The target is a RelE/ParE family toxin from a type II toxin-antitoxin system of Oxalobacteraceae: MNIIWTNAARDDVLEIRAYLKRYQSPAFVKKVTEQIRDEAGSLKDWPSKGTYVPELEELQLDQYRELLAGQHRIIFERASEAFYIHIVCHTSRDLEALLRRRLLADA

The starting design is a 66-residue minibinder: SKKPPGQSEEEFARDRAELNALVADLNKGLPTEAESRAASERLLGNVLERMKTHPHWSRILAPVFQ

Backbone model:
Amino acid sequence: MNIIWTNAARDDVLEIRAYLKRYQSPAFVKKVTEQIRDEAGSLKDWPSKGTYVPELEELQLDQYRELLAGQHRIIFERASEAFYIHIVCHTSRDLEALLRRRLLADA
Amino acid sequence: SKKPPGQSEEEFARDRAELNALVADLNKGLPTEAESRAASERLLGNVLERMKTHPHWSRILAPVFQ
Repeated sequence: MNIIWTNAARDDVLEIRAYLKRYQSPAFVKKVTEQIRDEAGSLKDWPSKGTYVPELEELQLDQYRELLAGQHRIIFERASEAFYIHIVCHTSRDLEALLRRRLLADA
Repeated sequence: SKKPPGQSEEEFARDRAELNALVADLNKGLPTEAESRAASERLLGNVLERMKTHPHWSRILAPVFQ
């Protein structure tokens, strides 16, 4: 089973890295980005990992689950042949506001 | 505009190497651009559809629903 990073999720990780580089040591930046990569990659060995995403569960979208990598949420879904990583965001971030901004950008 | 001020040549090279390694790791199993777009559109479409019928979210998102 493949782990597939959407373009949006890849951009999320690169944005997190760019933000951390401004304020944190290179060792810390590497640790955080590797935690995110490794936690998402663990779905290969542990395909039942993840809990409901509360914001999406409120919308009755229980096909989406999340993992926690330190202080970051990794939001994903299991498709028939692959896991798709959709969003990576800090736990303090308002996911509802993030989704609204993405909907408006697409519209 | 190459190297940030206050950073040594060695630190700059290490930062670039780490970025390149990260991008390579995230690109493993990369779908086609069409597959990536379709997956992202599916997520956003699902969210929009449910928000349209949600009592509180639909009022907040009125501009998006037009």

The binder's first helix lies along target Trp5, Val13, Leu14, Arg17, Lys21 and Arg37. Its second crosses a strand surface bearing Glu77, Tyr84 and His86, then reaches Leu59 and Leu61. Its third meets the target helix that carries Glu96, Arg100 and Leu104.

All structures and binding outcomes here are predictions from a modeled interface, not measurements. Each design is made from and compared with the incumbent, the best design so far.

## Design 1: position 27

Binder Asn27, in the loop after the first helix, only grazes target Arg10. What follows from mutating asparagine 27 to serine?

Predicted binding is stronger, and this design becomes the incumbent. Ser27 forms a hydrogen bond with Arg10, probably because its shorter side chain places an acceptor at a suitable distance. That apparently outweighs a lost contact between binder Leu43 and target Ile87.

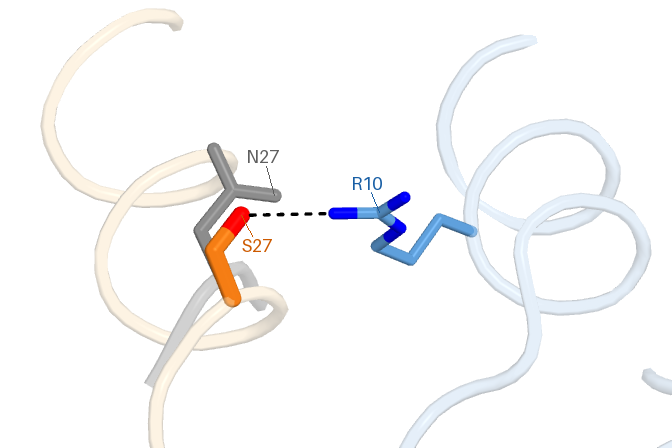
Asparagine 27 (gray) to serine (orange), with target Arg10 in blue. The close-ups each come from a single predicted structure, whose polar contacts are dashed; only those that persist from model to model count as bonds in the text.

## Design 2: positions 19, 29, 43 and 50

Binder Leu19 rests on target Arg17, Gly29 skims Ile4, Leu43 sits against Tyr64 and His86, and Arg50 lies over Leu59 and Leu61. What is the combined effect of leucine 19 to isoleucine, glycine 29 to proline, leucine 43 to isoleucine and arginine 50 to methionine?

The result is a poorer predicted binder, so the incumbent stays. Ile19 adds target Arg10, Val13 and Leu14, Pro29 brushes Asn2, Ile43 keeps the same partners, and Met50 adds Gln60. Binder Asp15, however, loses its backbone hydrogen bond to Arg17. Extra contacts need not mean a better fit, and no one mutation can be blamed.

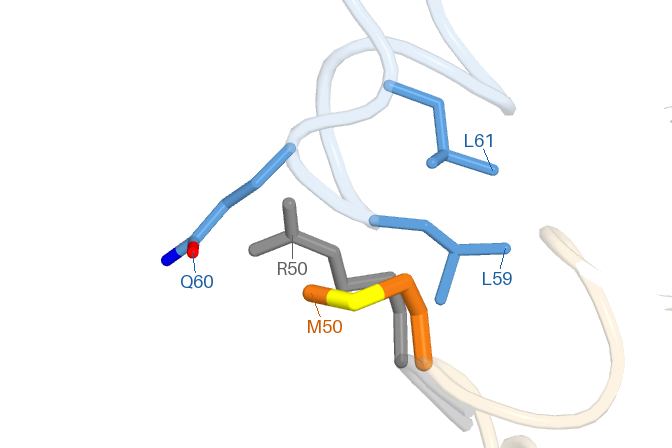
Arginine 50 to methionine, with target Leu59, Gln60 and Leu61.

## Design 3: position 15

In the first helix, binder Asp15 forms salt bridges with target Arg17 and Lys21, plus a backbone hydrogen bond to Arg17. How does aspartate 15 to alanine fare?

Predicted binding is reduced, and the aspartate is kept. Ala15 retains only a faint contact with Arg17. A methyl group cannot pair with this positively charged patch, so the missing salt bridges are the likely cause.

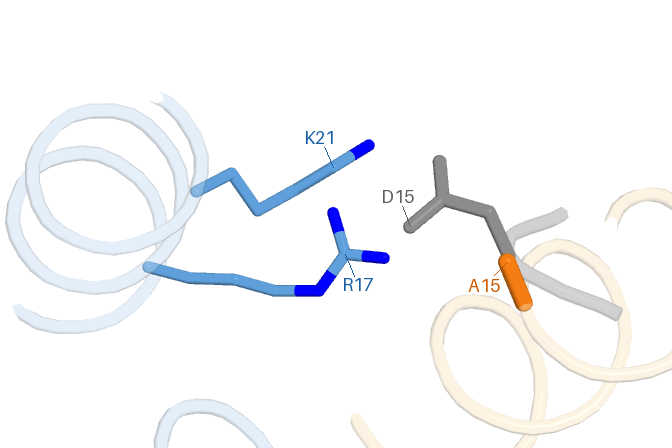
Aspartate 15 to alanine, with target Arg17 and Lys21.

## Design 4: position 54

Binder His54, in the loop before the third helix, leans on target Glu58 and Leu59. What does histidine 54 to asparagine do?

Predicted binding is about unchanged, and the incumbent stands. Asn54 hardly reaches Leu59, while binder Glu33 gains a hydrogen bond to target Asn7. Either the ring contributes little or the distant gain offsets its removal.

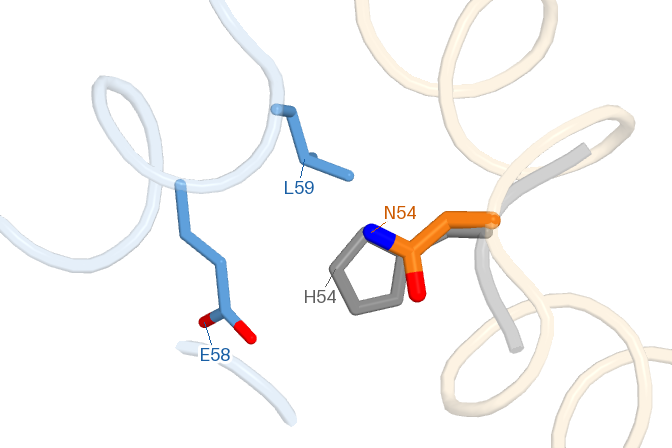
Histidine 54 to asparagine, beside target Glu58 and Leu59.

## Design 5: positions 15, 36, 44 and 47

Binder Asp15 pairs with target Arg17 and Lys21. In the second helix, Ser36 hydrogen-bonds to the backbone of target Asn7, Leu44 meets Arg102, Leu103 and Asp106, and Val47 lightly contacts a cluster of leucines. What comes of aspartate 15 to isoleucine, serine 36 to aspartate, leucine 44 to proline and valine 47 to methionine?

Predicted binding is far weaker, and none is retained. The modeled complex is too uncertain to assign new contacts. Proline may disrupt the helix, and isoleucine cannot form salt bridges, but the individual effects are not separated.

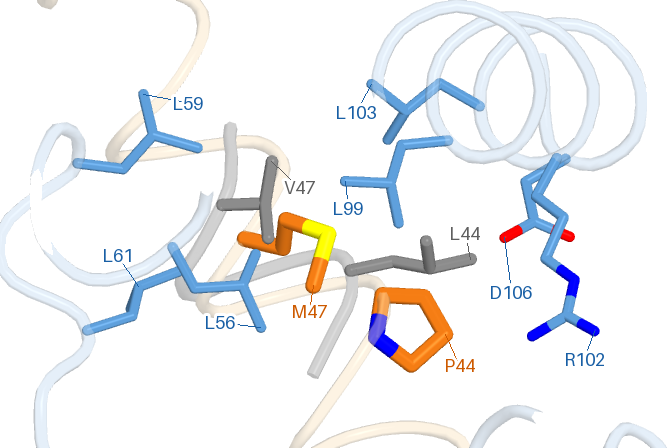
Valine 47 to methionine and leucine 44 to proline, near target Leu56, Leu59, Leu61, Arg102, Leu103 and Asp106.

## Design 6: positions 15, 36, 40 and 42

Binder Asp15 and Ser36 still engage target Arg17, Lys21 and Asn7. Binder Ser40 sits loosely by target Thr6, Ala8 and His86, and Arg42 forms a salt bridge with Glu77. How do aspartate 15 to tyrosine, serine 36 to threonine, serine 40 to leucine and arginine 42 to tyrosine perform together?

This is a much poorer predicted binder, and the incumbent remains. No reliable placement on the target emerges. Removing charge pairs from two helices at once is a plausible cause, though the other mutations may contribute.

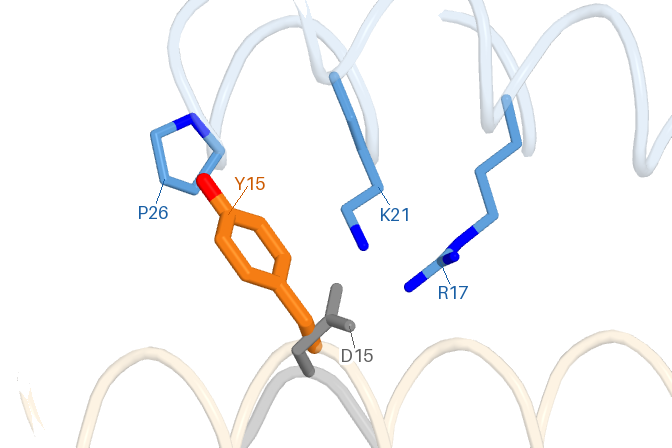
Aspartate 15 to tyrosine, with target Arg17, Lys21 and Pro26.

## Design 7: positions 25 and 42

Binder Asp25, late in the first helix, makes a salt bridge with target Arg37, as binder Arg42 does with Glu77. What happens with aspartate 25 to tyrosine and arginine 42 to tyrosine?

Predicted binding is weaker, so both are dropped. Tyr25 lies against target Trp5 and Arg37, whereas Tyr42 only skims Tyr64 and Glu77. Binder Ser27 also loses its hydrogen bond. Aromatic contact seems not to repay the lost polar interactions, although either mutation could dominate.

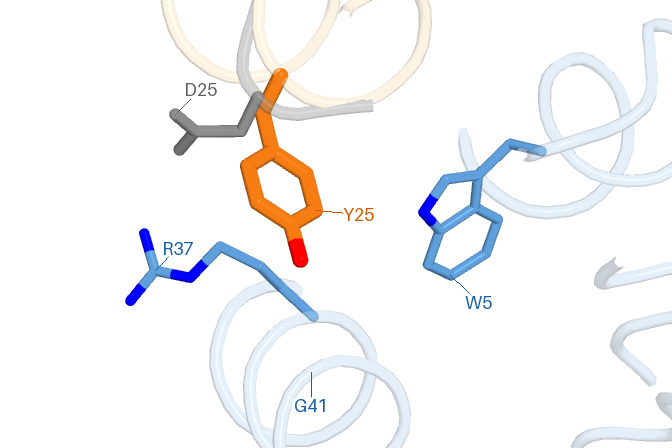
Aspartate 25 to tyrosine, near target Trp5, Arg37 and Gly41.

## Design 8: position 50

Binder Arg50 extends from the second helix across target Leu59 and Leu61. How does arginine 50 to tyrosine compare?

Predicted binding is reduced, and arginine stays. Tyr50 contacts Leu59 and Gln60 but leaves Leu61, and binder Met51 and His54 both lose their hold on Leu59. A rigid ring may fit this surface less well than arginine's flexible chain. Flexibility may not be enough, since methionine here also belongs to a weaker predicted binder.

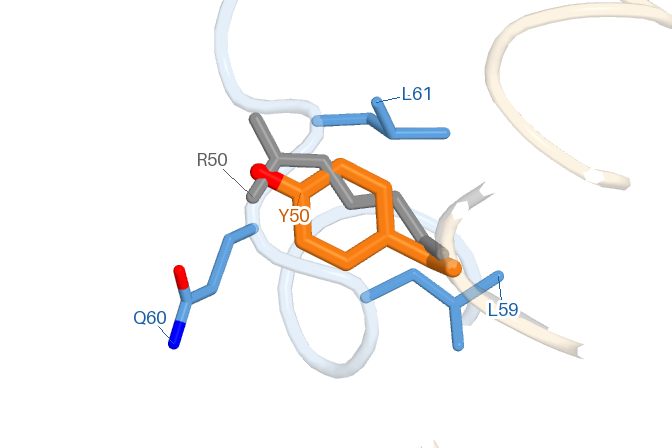
Arginine 50 to tyrosine, with target Leu59, Gln60 and Leu61.

## Design 9: position 40

Binder Ser40 makes only glancing contact with target Thr6, Ala8 and His86. What is the effect of serine 40 to threonine?

Predicted binding is improved, giving a new incumbent with Ser27 and Thr40. Threonine has the same light contacts, so these do not explain the gain. Binder Leu43 regains target Ile87, which suggests that the added methyl subtly adjusts how the helix sits.

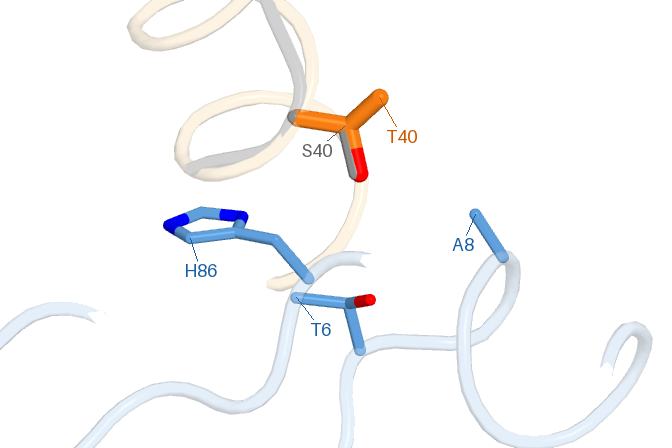
Serine 40 to threonine, beside target Thr6, Ala8 and His86.

## Design 10: position 41

Binder Glu41, in the second helix, lies close to target Asp106, which is also negative. Does glutamate 41 to aspartate matter?

Predicted binding is essentially unchanged, and the mutation is not kept. Asp41 remains near Asp106, so shortening the side chain presumably leaves any repulsion in place.

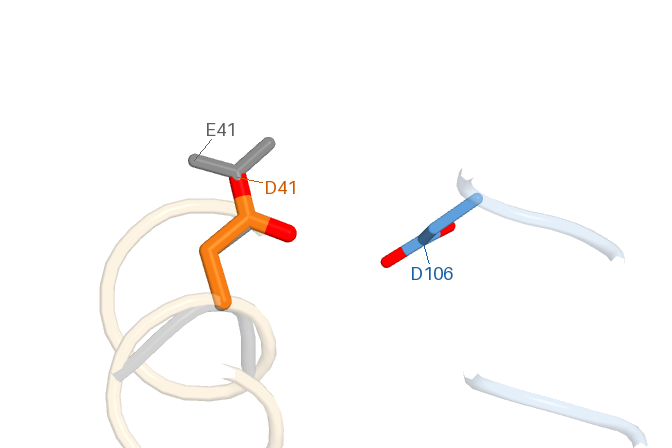
Glutamate 41 to aspartate, with target Asp106.

## Design 11: position 60

In the third helix, binder Ile60 rests against target Arg100. What follows from isoleucine 60 to valine?

The design is a comparable predicted binder, and the incumbent holds. Val60 still meets Arg100, suggesting that isoleucine's extra carbon adds little.

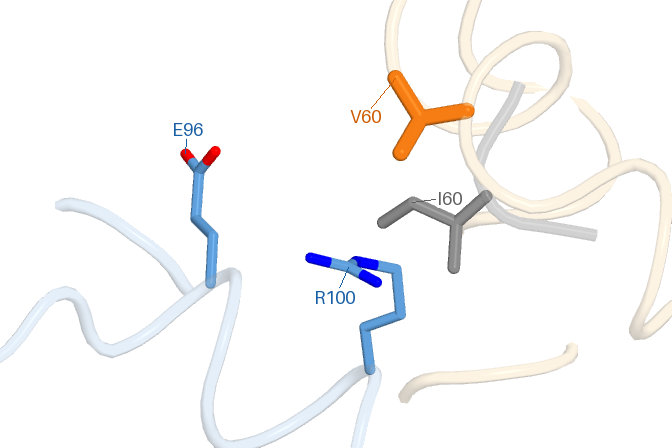
Isoleucine 60 to valine, with target Glu96 and Arg100.

## Design 12: position 43

Binder Leu43 nestles against target Tyr64, His86 and Ile87. How does leucine 43 to tyrosine turn out?

Predicted binding stays about level, so leucine remains. Tyr43 keeps Tyr64 and His86 but loses Ile87, and the binder shifts. Its Phe12 and Asp15 gain target Leu14, while its Leu19 and Leu22 lose Arg17 and Thr33, respectively. The larger ring appears to be accommodated through a roughly even trade.

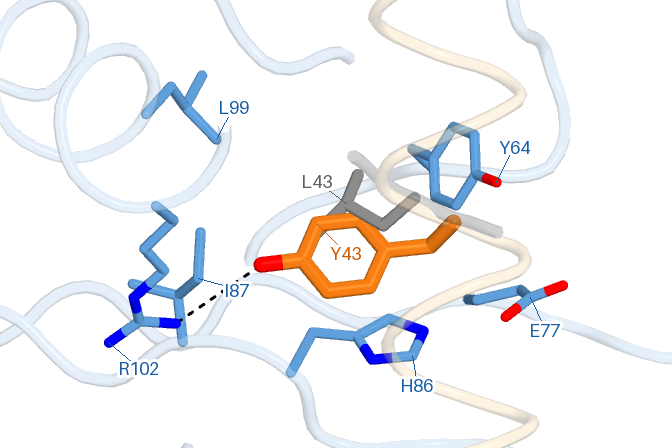
Leucine 43 to tyrosine, among target residues including Tyr64, His86 and Ile87.

## Design 13: positions 41 and 60

Binder Glu41 neighbors target Asp106, and binder Ile60 contacts Arg100. What happens when glutamate 41 to aspartate and isoleucine 60 to valine are combined?

Predicted binding is much the same, and neither is adopted. Asp41 still faces a like charge and Val60 still meets Arg100. Binder Arg37 gains a salt bridge to target Asp106, with no evident net benefit.

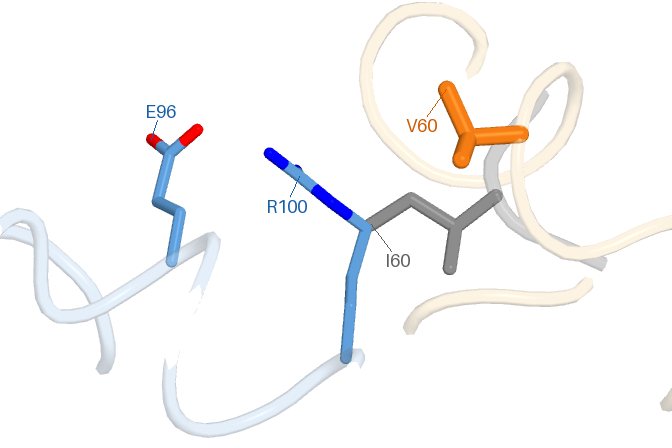
Isoleucine 60 to valine, near target Glu96 and Arg100.

## Design 14: position 64

Binder Val64, in the third helix, touches target Leu104. What does valine 64 to phenylalanine do?

There is no clear change in predicted binding, and valine stays. Phe64 contacts the same leucine and finds no new partner, so its extra bulk probably goes unused.

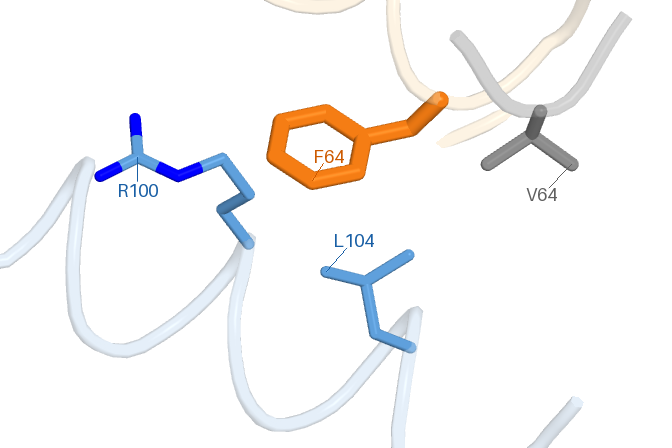
Valine 64 to phenylalanine, with target Arg100 and Leu104.

## Design 15: positions 39, 40, 51 and 60

Binder Ala39 sits on target Tyr84, Thr40 skims Thr6, Ala8 and His86, Met51 meets Leu103, and Ile60 meets Arg100. What results from alanine 39 to leucine, threonine 40 to glutamine, methionine 51 to alanine and isoleucine 60 to asparagine?

This is a better predicted binder, and all four mutations enter the incumbent. Leu39 spans target Thr6 and Tyr84. The others make slight contacts: Gln40 with target Ala8 and Arg102, Ala51 with Leu59, and Asn60 with Glu96 and Arg100.

Binder Leu61 and Val64 now reach target Leu103, and binder Trp57 hydrogen-bonds to Glu58. Leucine may cover the strand surface more fully while alanine makes room for the third helix, but neither effect is isolated.

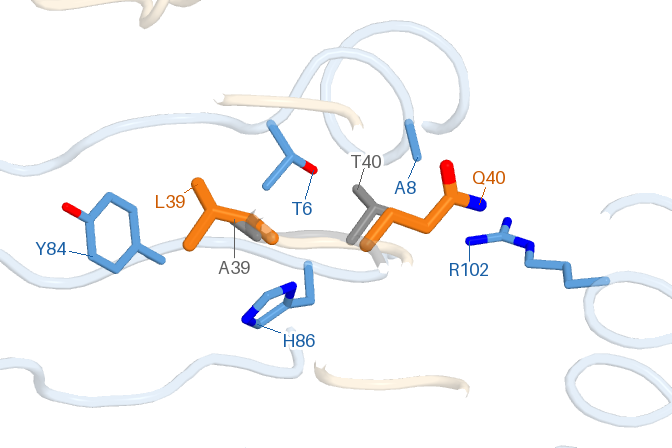
Alanine 39 to leucine and threonine 40 to glutamine, with target Thr6, Ala8, Tyr84, His86 and Arg102.

## Design 16: positions 26 and 60

Binder Leu26 ends the first helix against target Trp5, Arg10, Val13 and Arg37, while binder Asn60 grazes Glu96 and Arg100. How do leucine 26 to glutamine and asparagine 60 to valine fare?

Predicted binding is stronger, and both are carried forward. Gln26 hydrogen-bonds to target Trp5 and the backbone of Arg37, and its own backbone bonds to Lys44 and the backbone of Ile3. Val60 rests on Glu96 and makes a backbone hydrogen bond to Arg100. The polar network around Gln26 plausibly anchors the helix end, although the credit cannot be divided between the mutations.

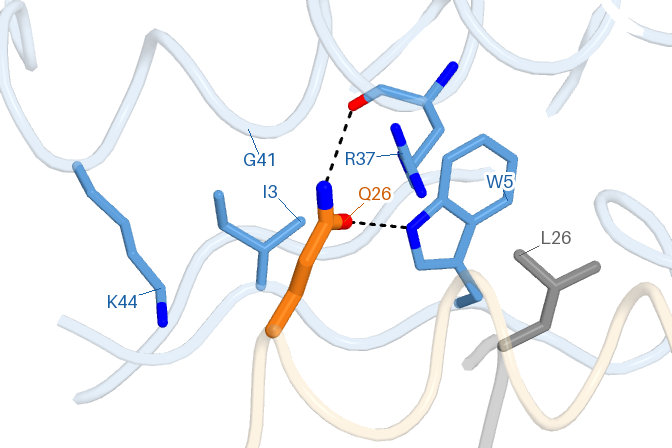
Leucine 26 to glutamine, with the old binder laid onto the new pose, near target Ile3, Trp5, Arg37, Gly41 and Lys44.

## What the target favors

Design 16 is the best overall, and a far better predicted binder than the start: SKKPPGQSEEEFARDRAELNALVADQSKGLPTEAESRALQERLLGNVLERAKTHPHWSRVLAPVFQ

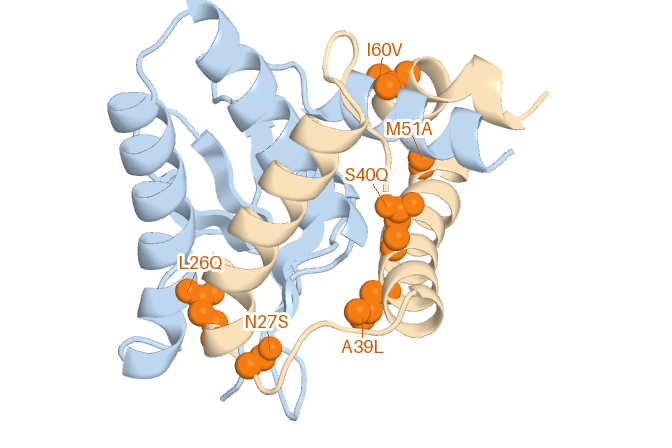
The final complex, with the target pale blue, the binder pale orange and side chains that differ from the start as orange spheres.

Along the binder's first helix, the predictions favor an acidic residue at 15 facing target Arg17 and Lys21, with nonpolar side chains at 19 and 23 covering Trp5, Val13 and Leu14. Where that helix ends, they favor polar residues. Serine at 27 helps on its own, although its bond to Arg10 is absent from the final model, and glutamine at 26 is supported as part of a pair.

In the second helix, the favored arrangement has leucines at 39, 43 and 44 against target Tyr84, Tyr64, His86 and Leu103, arginine at 42 opposite Glu77, and arginine at 50 across Leu59 and Leu61. The evidence for 39, 42 and 44 comes from combined mutations. At 40, threonine is preferred to serine, and glutamine is compatible with the best design. In the third helix, valine appears sufficient at 60 and 64.

The predictions argue against removing the charge at 15 or placing tyrosine at 50. Less directly, they also disfavor trading the charged residues at 25 and 42 for tyrosines, or putting proline inside the second helix.